Side-chain swaps in a minibinder against a VRR-NUC domain protein

The binder covers a mostly helical surface on a VRR-NUC domain-containing protein from Sphingomonadaceae. Much of this surface belongs to a helix near the start of the target chain, where arginines and a lysine border a nonpolar patch of alanine, methionine and leucine. A proline just beyond that helix and a greasy loop near the end of the chain extend the patch. The binder, 66 residues long, lays its first and third helices against this area.

Target sequence: MSEIAIQTRFRARVKMLCPAVSVVAIPNAGKRTRGAAAQVKREGLSAGFPDVMCLWSHGNDPANVEPRIAFIEFKATKGRMSENQSEWFERLARNGFDVSVQRDANEAIAWLRALGAPFLMMEAA

Starting binder sequence: PDYAEIIADMADDMADIWEENKDESVEVVQDKLHDAVVEKYGDKLSPEQLAYAKFLIKVFFDEIEQ

Predicted complex (target, then binder):
């Protein structure tokens, strides 16, 4: 399954199973033309940054919510991390952010559940 | 439990229909999806659950068209 197909399935599942989680695409300086790449660098976009960030709030009390953020890099089943992607992954992890590489939409959702995202509960196998 | 499984299946149908119809307008894709949801899930959800699912589908496609 292609990287974009995995991300599309993930976004659809999050929207339907946990609409409280915002999934935001992060533009990066990836495969752009030479002129577009120069403009992208002036705007501060970086090659290899994760594809999406996921945002939600933990807590049922409006006066006492804990903001949450997680980063996901999607890869095709046999896709490899680039040097820039590995560097960003390590940088984010070292600074205490939740970051993962995901090759399957269900595994990405399981990871968000483990972080406390309030998905609709499915019966455990 | 059955509700969460139904919603997960519906989300997969949404992704599949969107991928199969990339060249169509969002309106056409939403119409196809609404028809499929009613036919496949109309007997499995309460009217309120079905209305909410249709709302989430609309929000999903509105966010894509930004």
């Amino acid at each position: 399954m292609s990287e974009i197909a995995i991300q599309t399935r993930f976004r659809a599942r999050v929207k339907m199973l946990c609409p409280a989680v915002s999934v935001v695409a992060i533009p990066n300086a990836g495969k752009r033309t030479r002129g577009a790449a120069a403009q992208v660098k002036r705007e501060g976009l970086s090659a290899g940054f994760p594809d999406v960030m996921c945002l939600w709030s933990h807590g049922n009390d409006p006066a006492n919510v804990e903001p949450r953020i997680a980063f996901i890099e999607f890869k095709a089943t046999k896709g490899r991390m680039s040097e820039n992607q590995s560097e960003w992954f390590e940088r984010l992890a070292r600074n205490g952010f939740d970051v993962s590489v995901q090759r399957d939409a269900n595994e990405a959702i399981a990871w968000l559940r483990a972080l406390g995202a309030p998905f609709l509960m499915m019966e455990a196998a | 439990p059955d509700y969460a499984e139904i919603i997960a299946d519906m989300a997969d149908d949404m992704a599949d229909i969107w991928e199969e119809n990339k060249d169509e307008s969002v309106e056409v894709v939403q119409d196809k999806l609404h028809d499929a949801v009613v036919e496949k899930y109309g007997d499995k959800l309460s009217p309120e659950q079905l209305a909410y699912a249709k709302f989430l589908i609309k929000v999903f496609f509105d966010e894509i068209e930004q």

The structures here are models, and every effect on binding comes from a calculation, not an experiment. Each mutant is compared with the reference, the best design up to that point, beginning with the starting binder.

1. The first mutant has serine in place of Ile57, a residue on the binder's third helix that rests against the target's Met16. Computed binding goes down sharply. The mutant has no reliable docked structure, so its contacts cannot be read. A small, polar serine probably leaves a gap where isoleucine offered the methionine a nonpolar partner. The swap is discarded.

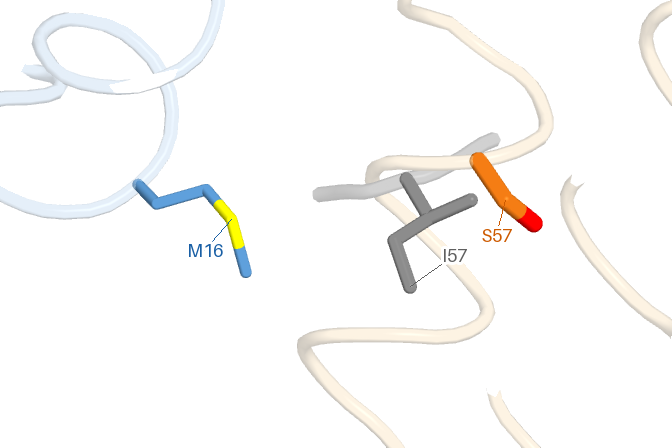
Serine in place of binder Ile57 near target Met16, with the old side chain gray, the new one orange and the target's residues blue. Throughout, dashed lines are the polar contacts of just the one model drawn; a bond that most other predictions lack is treated as absent in the text.

2. Next comes leucine in place of Glu19, on the binder's first helix, where the glutamate only grazes the target's Ala5 and Thr8. The swap takes computed binding down, and the model no longer settles on a trustworthy arrangement of the two proteins. Such light contacts do not explain the loss. The reference keeps its glutamate.

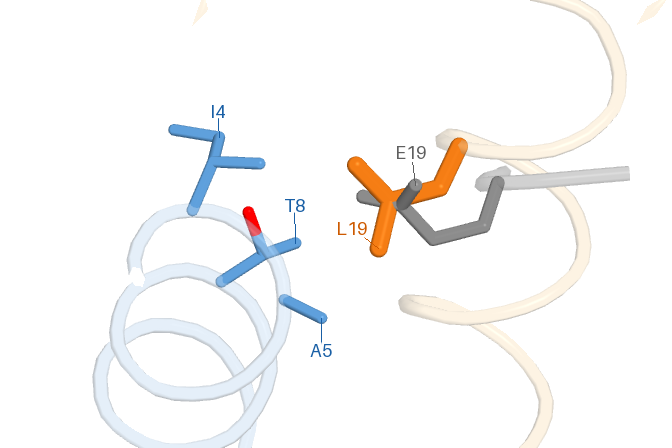
Leucine in place of binder Glu19, with target Ile4, Ala5 and Thr8.

3. This mutant combines tryptophan in place of Ala8 with glutamine in place of Glu63. In the reference, binder Ala8 sits against target Leu17, and binder Glu63 forms a salt bridge with target Lys15. Together the swaps bring a large drop in computed binding, and the binder's placement becomes uncertain. Tryptophan may be too bulky for a space that suits alanine, and neutral glutamine gives up the charge attraction to the lysine. Either or both could be responsible, and neither is kept.

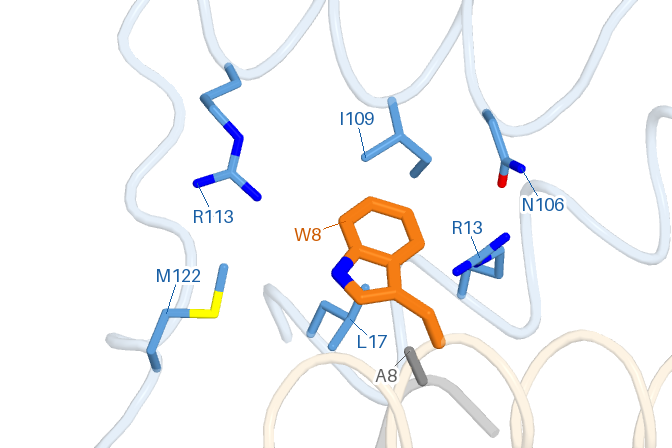
Tryptophan in place of binder Ala8, with target Arg13, Leu17, Asn106, Ile109, Arg113 and Met122.

4. Tyrosine goes in place of Trp18, whose rings lie against the target's Thr8 from the binder's first helix. Although the position stays aromatic, computed binding goes down steeply. No dependable model of the complex emerges. The larger tryptophan may cover the threonine better, or it may help hold the binder's own helices together. Trp18 stays.

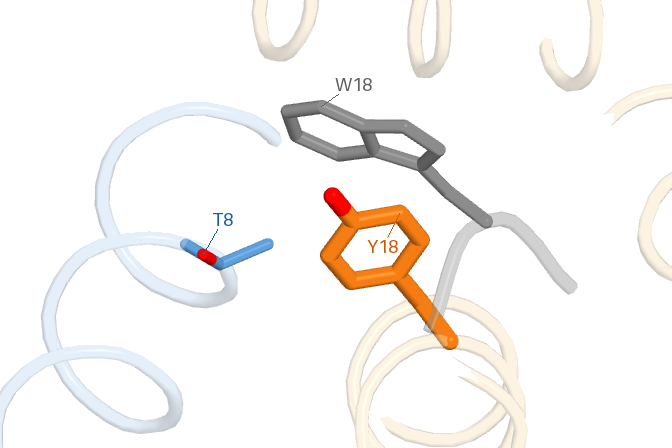
Tyrosine in place of binder Trp18, beside target Thr8.

5. On the binder's third helix, leucine in place of Val59 alters a residue that just brushes the target's Lys15. Computed binding goes up. The leucine also touches the lysine only lightly, so the contacts offer little explanation. Leucine generally suits a helix better than valine, which branches close to the backbone, and it may steady this part of the binder. The mutant with Leu59 becomes the reference.

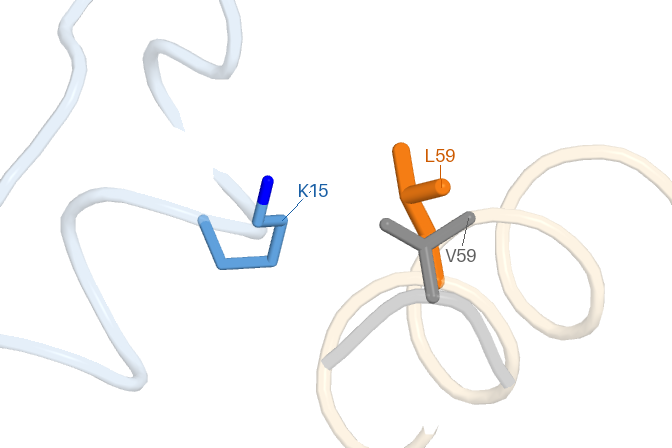
Leucine in place of binder Val59, beside target Lys15.

6. Phenylalanine in place of Tyr52 removes a single hydroxyl group from a third-helix residue that has only glancing contact with the target's Pro19. Down goes computed binding, by a wide margin, and the mutant cannot be docked with any certainty. The faint contact with the proline does not account for this. The hydroxyl might matter within the binder itself, but that is a guess. Tyrosine is retained.

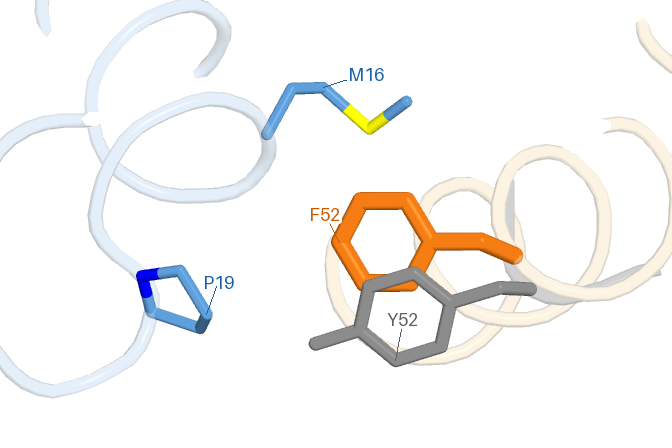
Phenylalanine in place of binder Tyr52, with the mutant laid onto the earlier design's pose and target Met16 and Pro19 drawn.

7. Here the swap is methionine in place of Ile7, which reaches from the binder's first helix to the target's Met16, Leu17 and Leu120. With this change, computed binding goes up. The methionine keeps Met16 and Leu120 as partners but lets go of Leu17, and elsewhere binder Asp12 loses some packing against target Arg9. The gain therefore does not come from touching more residues. A longer, unbranched side chain may simply fit better between the target's helix and loop. Met7 joins Leu59 in the reference.

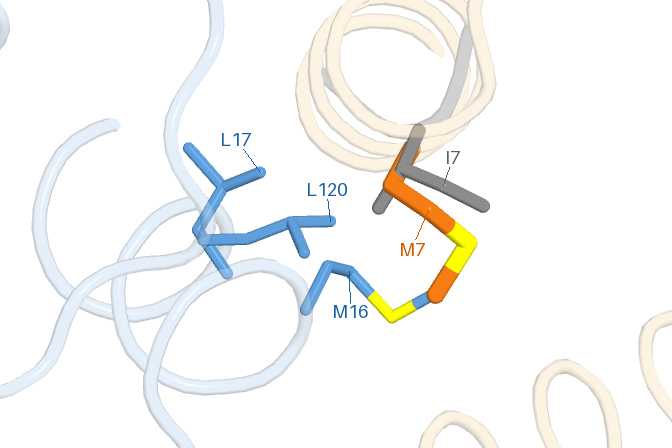
Methionine in place of binder Ile7, with target Met16, Leu17 and Leu120.

8. Asparagine is tried in place of Leu56, a third-helix residue that nestles against the target's Met16 and Pro19. The result is that computed binding goes down. The asparagine leans on target Lys15 and no longer packs against either former partner. Its polar amide is probably a poor match for two nonpolar side chains that offer it little hydrogen bonding. Leu56 remains.

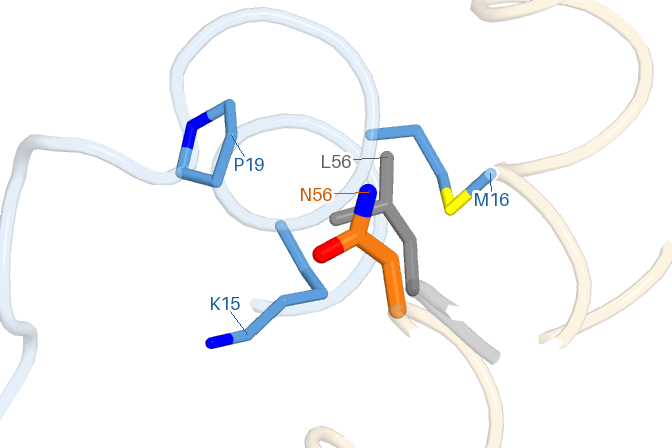
Asparagine in place of binder Leu56, with target Lys15, Met16 and Pro19.

9. Histidine in place of Asp16 changes a first-helix residue that forms a salt bridge with the target's Arg9. Computed binding holds about level. The histidine makes no lasting contact with the target; meanwhile binder Leu56 picks up target Lys15, and binder Trp18 slips off target Thr8. This salt bridge appears dispensable, perhaps because binder Asp12 also pairs with Arg9. With nothing gained, the reference keeps Asp16.

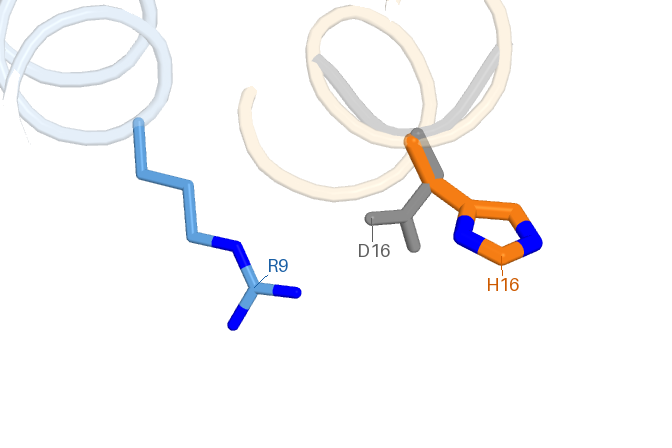
Histidine in place of binder Asp16, near target Arg9.

10. This mutant carries serine in place of Met7, the binder residue lying against target Met16 and Leu120. Computed binding goes down a long way, and the model gives no credible position for the binder. Serine is much shorter and more polar than either methionine or the original isoleucine, so it probably leaves this nonpolar space unfilled. Met7 stays.

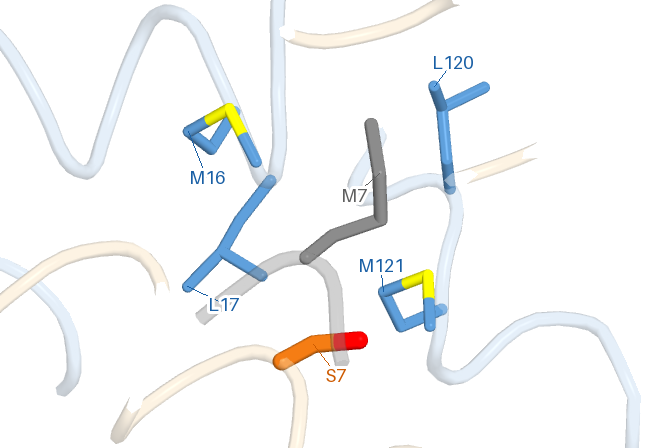
Serine in place of binder Met7, with target Met16, Leu17, Leu120 and Met121.

11. Two swaps arrive together on the binder's first helix: tyrosine in place of Ala4 and leucine in place of Glu19. The alanine touches the target's Leu120 and Met122, while the glutamate, in the current reference, rests on target Thr8 and hydrogen-bonds to it. For the pair, computed binding goes up. Tyr4 keeps both of the alanine's partners, reaches target Leu17 as well, and forms a hydrogen bond with target Arg113. Leu19 trades the glutamate's hydrogen bond for packing against target Ala5 and Thr8, and binder Trp18 loses its contact with Thr8. The tyrosine looks well suited to a greasy patch with a polar rim, and Leu19 alone lowered computed binding in mutant 2. That was a different background, however, and Tyr4 is never tested alone, so the credit belongs to the pair. Both swaps enter the reference.

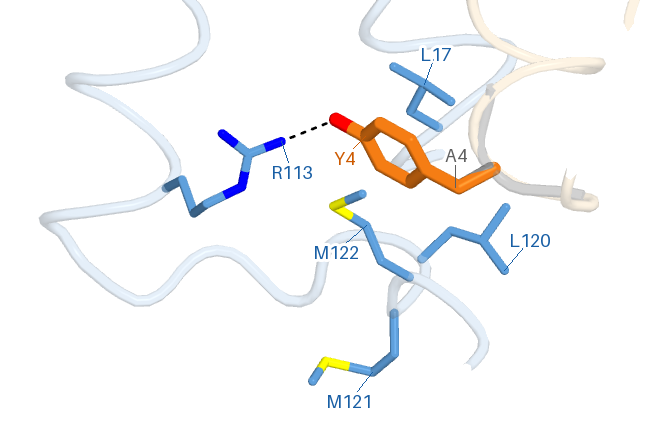
Tyrosine in place of binder Ala4, with target Leu17, Arg113, Leu120, Met121 and Met122.

12. Asparagine in place of Leu56 returns, now in the updated reference, where the leucine still lies against target Met16 and Pro19. Once again computed binding goes down. This time the asparagine merely skims the target's Lys15, Met16 and Pro19. A loss in two backgrounds strengthens the inference that this spot needs close nonpolar packing, and the leucine is kept.

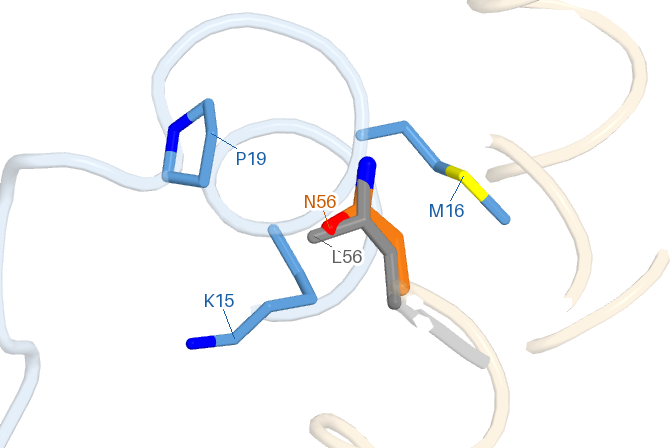
Asparagine in place of binder Leu56 in the updated reference, with target Lys15, Met16 and Pro19.

13. Isoleucine goes in place of Phe60, whose ring extends from the binder's third helix across the target's Arg11, Ala12 and Lys15. A large fall in computed binding follows. The isoleucine holds only Lys15, and other contacts loosen too: binder Met14 leaves target Ala12, binder Leu56 leaves target Pro19, and binder Ile57 leaves target Met16. Being nonpolar is apparently not enough here. The flat ring probably spreads over the alanine and the carbon stems of the charged residues in a way that seats its neighbours as well. Phe60 is retained.

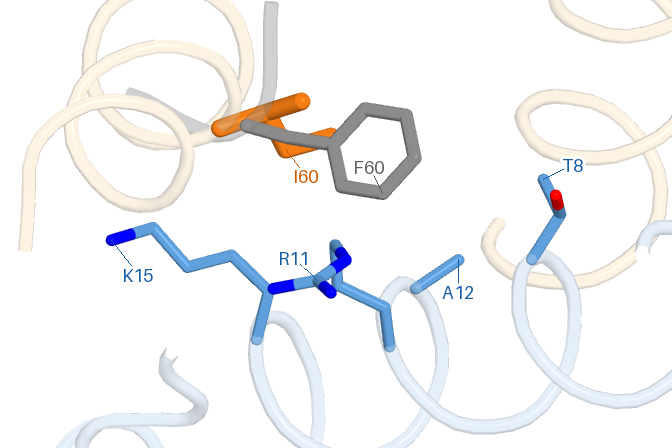
Isoleucine in place of binder Phe60, with target Thr8, Arg11, Ala12 and Lys15.

14. Glycine in place of Ala11 removes a first-helix methyl group that fits against the target's Ala12, Arg13 and Met16. Computed binding scarcely moves. The glycine stays near the same residues but touches them only faintly. The methyl group seems to add little, perhaps because the larger side chains around it maintain the fit. The reference keeps its alanine.

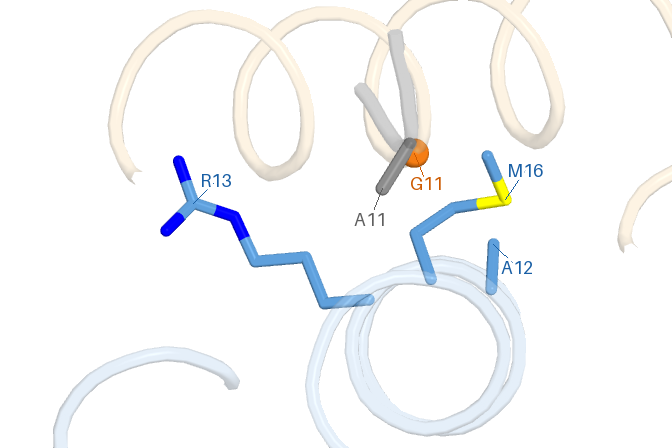
Glycine in place of binder Ala11, with target Ala12, Arg13 and Met16.

15. Arginine in place of Met7 puts a charged residue where the binder meets target Met16 and Leu120. Computed binding is essentially unchanged. The arginine packs against both residues and adds a hydrogen bond to the backbone of Met16, while binder Ile57 loses its contact with that methionine. Arginine's long carbon stem can probably stand in for methionine as its charged tip finds a polar partner. Taken with the isoleucine and serine results, this suggests that reach matters more here than being wholly nonpolar. Met7 stays in the reference.

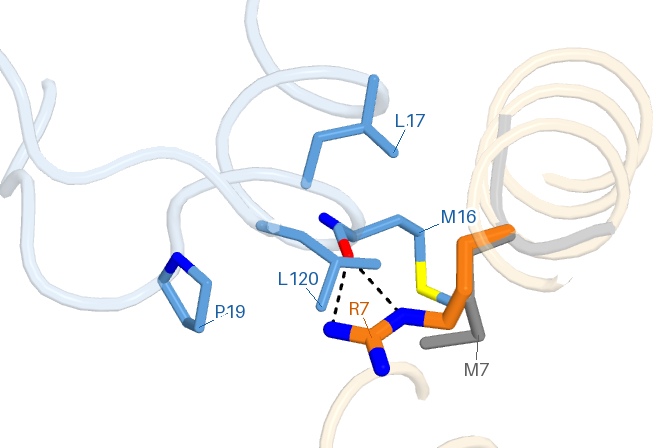
Arginine in place of binder Met7, with target Met16, Leu17, Pro19 and Leu120.

16. Serine in place of Phe60 again removes the binder's ring from target Arg11, Ala12 and Lys15. The mutant's computed binding goes down. Serine touches only Lys15, and binder Leu59 loses its own packing against that lysine. The drop is smaller than with isoleucine, so lost bulk cannot be the whole story, and the branched isoleucine may fit awkwardly. Neither replacement reproduces the ring's coverage, and Phe60 remains.

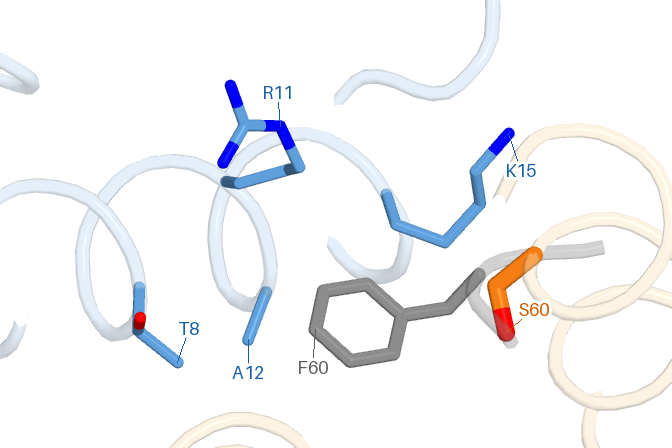
Serine in place of binder Phe60, with target Thr8, Arg11, Ala12 and Lys15.

The best design overall is mutant 11, which differs from the starting binder at Tyr4, Met7, Leu19 and Leu59. Its computed binding is far above that of the start, and its interface is modelled with confidence.

Final binder sequence: PDYYEIMADMADDMADIWLENKDESVEVVQDKLHDAVVEKYGDKLSPEQLAYAKFLIKLFFDEIEQ

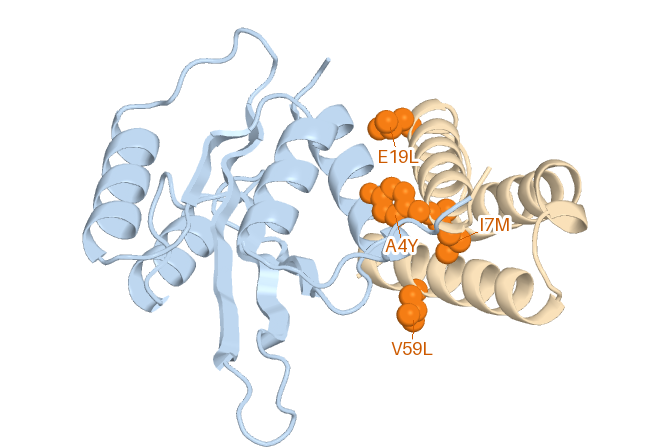
The whole final complex, with the target pale blue, the binder pale orange and the side chains that differ from the start as orange spheres.

Against this target, the predictions favor a binder that surrounds the target's Met16 with nonpolar side chains. That means leucine at binder position 56, isoleucine at 57 and a long side chain at 7, where methionine and arginine do about equally well. They also favor phenylalanine at 60, spanning target Arg11, Ala12 and Lys15, with leucine rather than valine beside it at 59. Tyrosine at 4, by the target's greasy loop and Arg113, and leucine at 19, by target Ala5 and Thr8, are supported as a pair.

At the edges, the binder's Asp12 and Glu63 meet the target's positive charges, though neither is tested alone, while the salt bridge from binder Asp16 and the methyl group of binder Ala11 appear optional. The predictions argue against small polar residues at binder positions 7, 56, 57 and 60, against isoleucine at 60, and against combining tryptophan at 8 with glutamine at 63. They also favor leaving the binder's Trp18 and Tyr52 as they are, since even a similar aromatic residue at either position sharply lowers computed binding.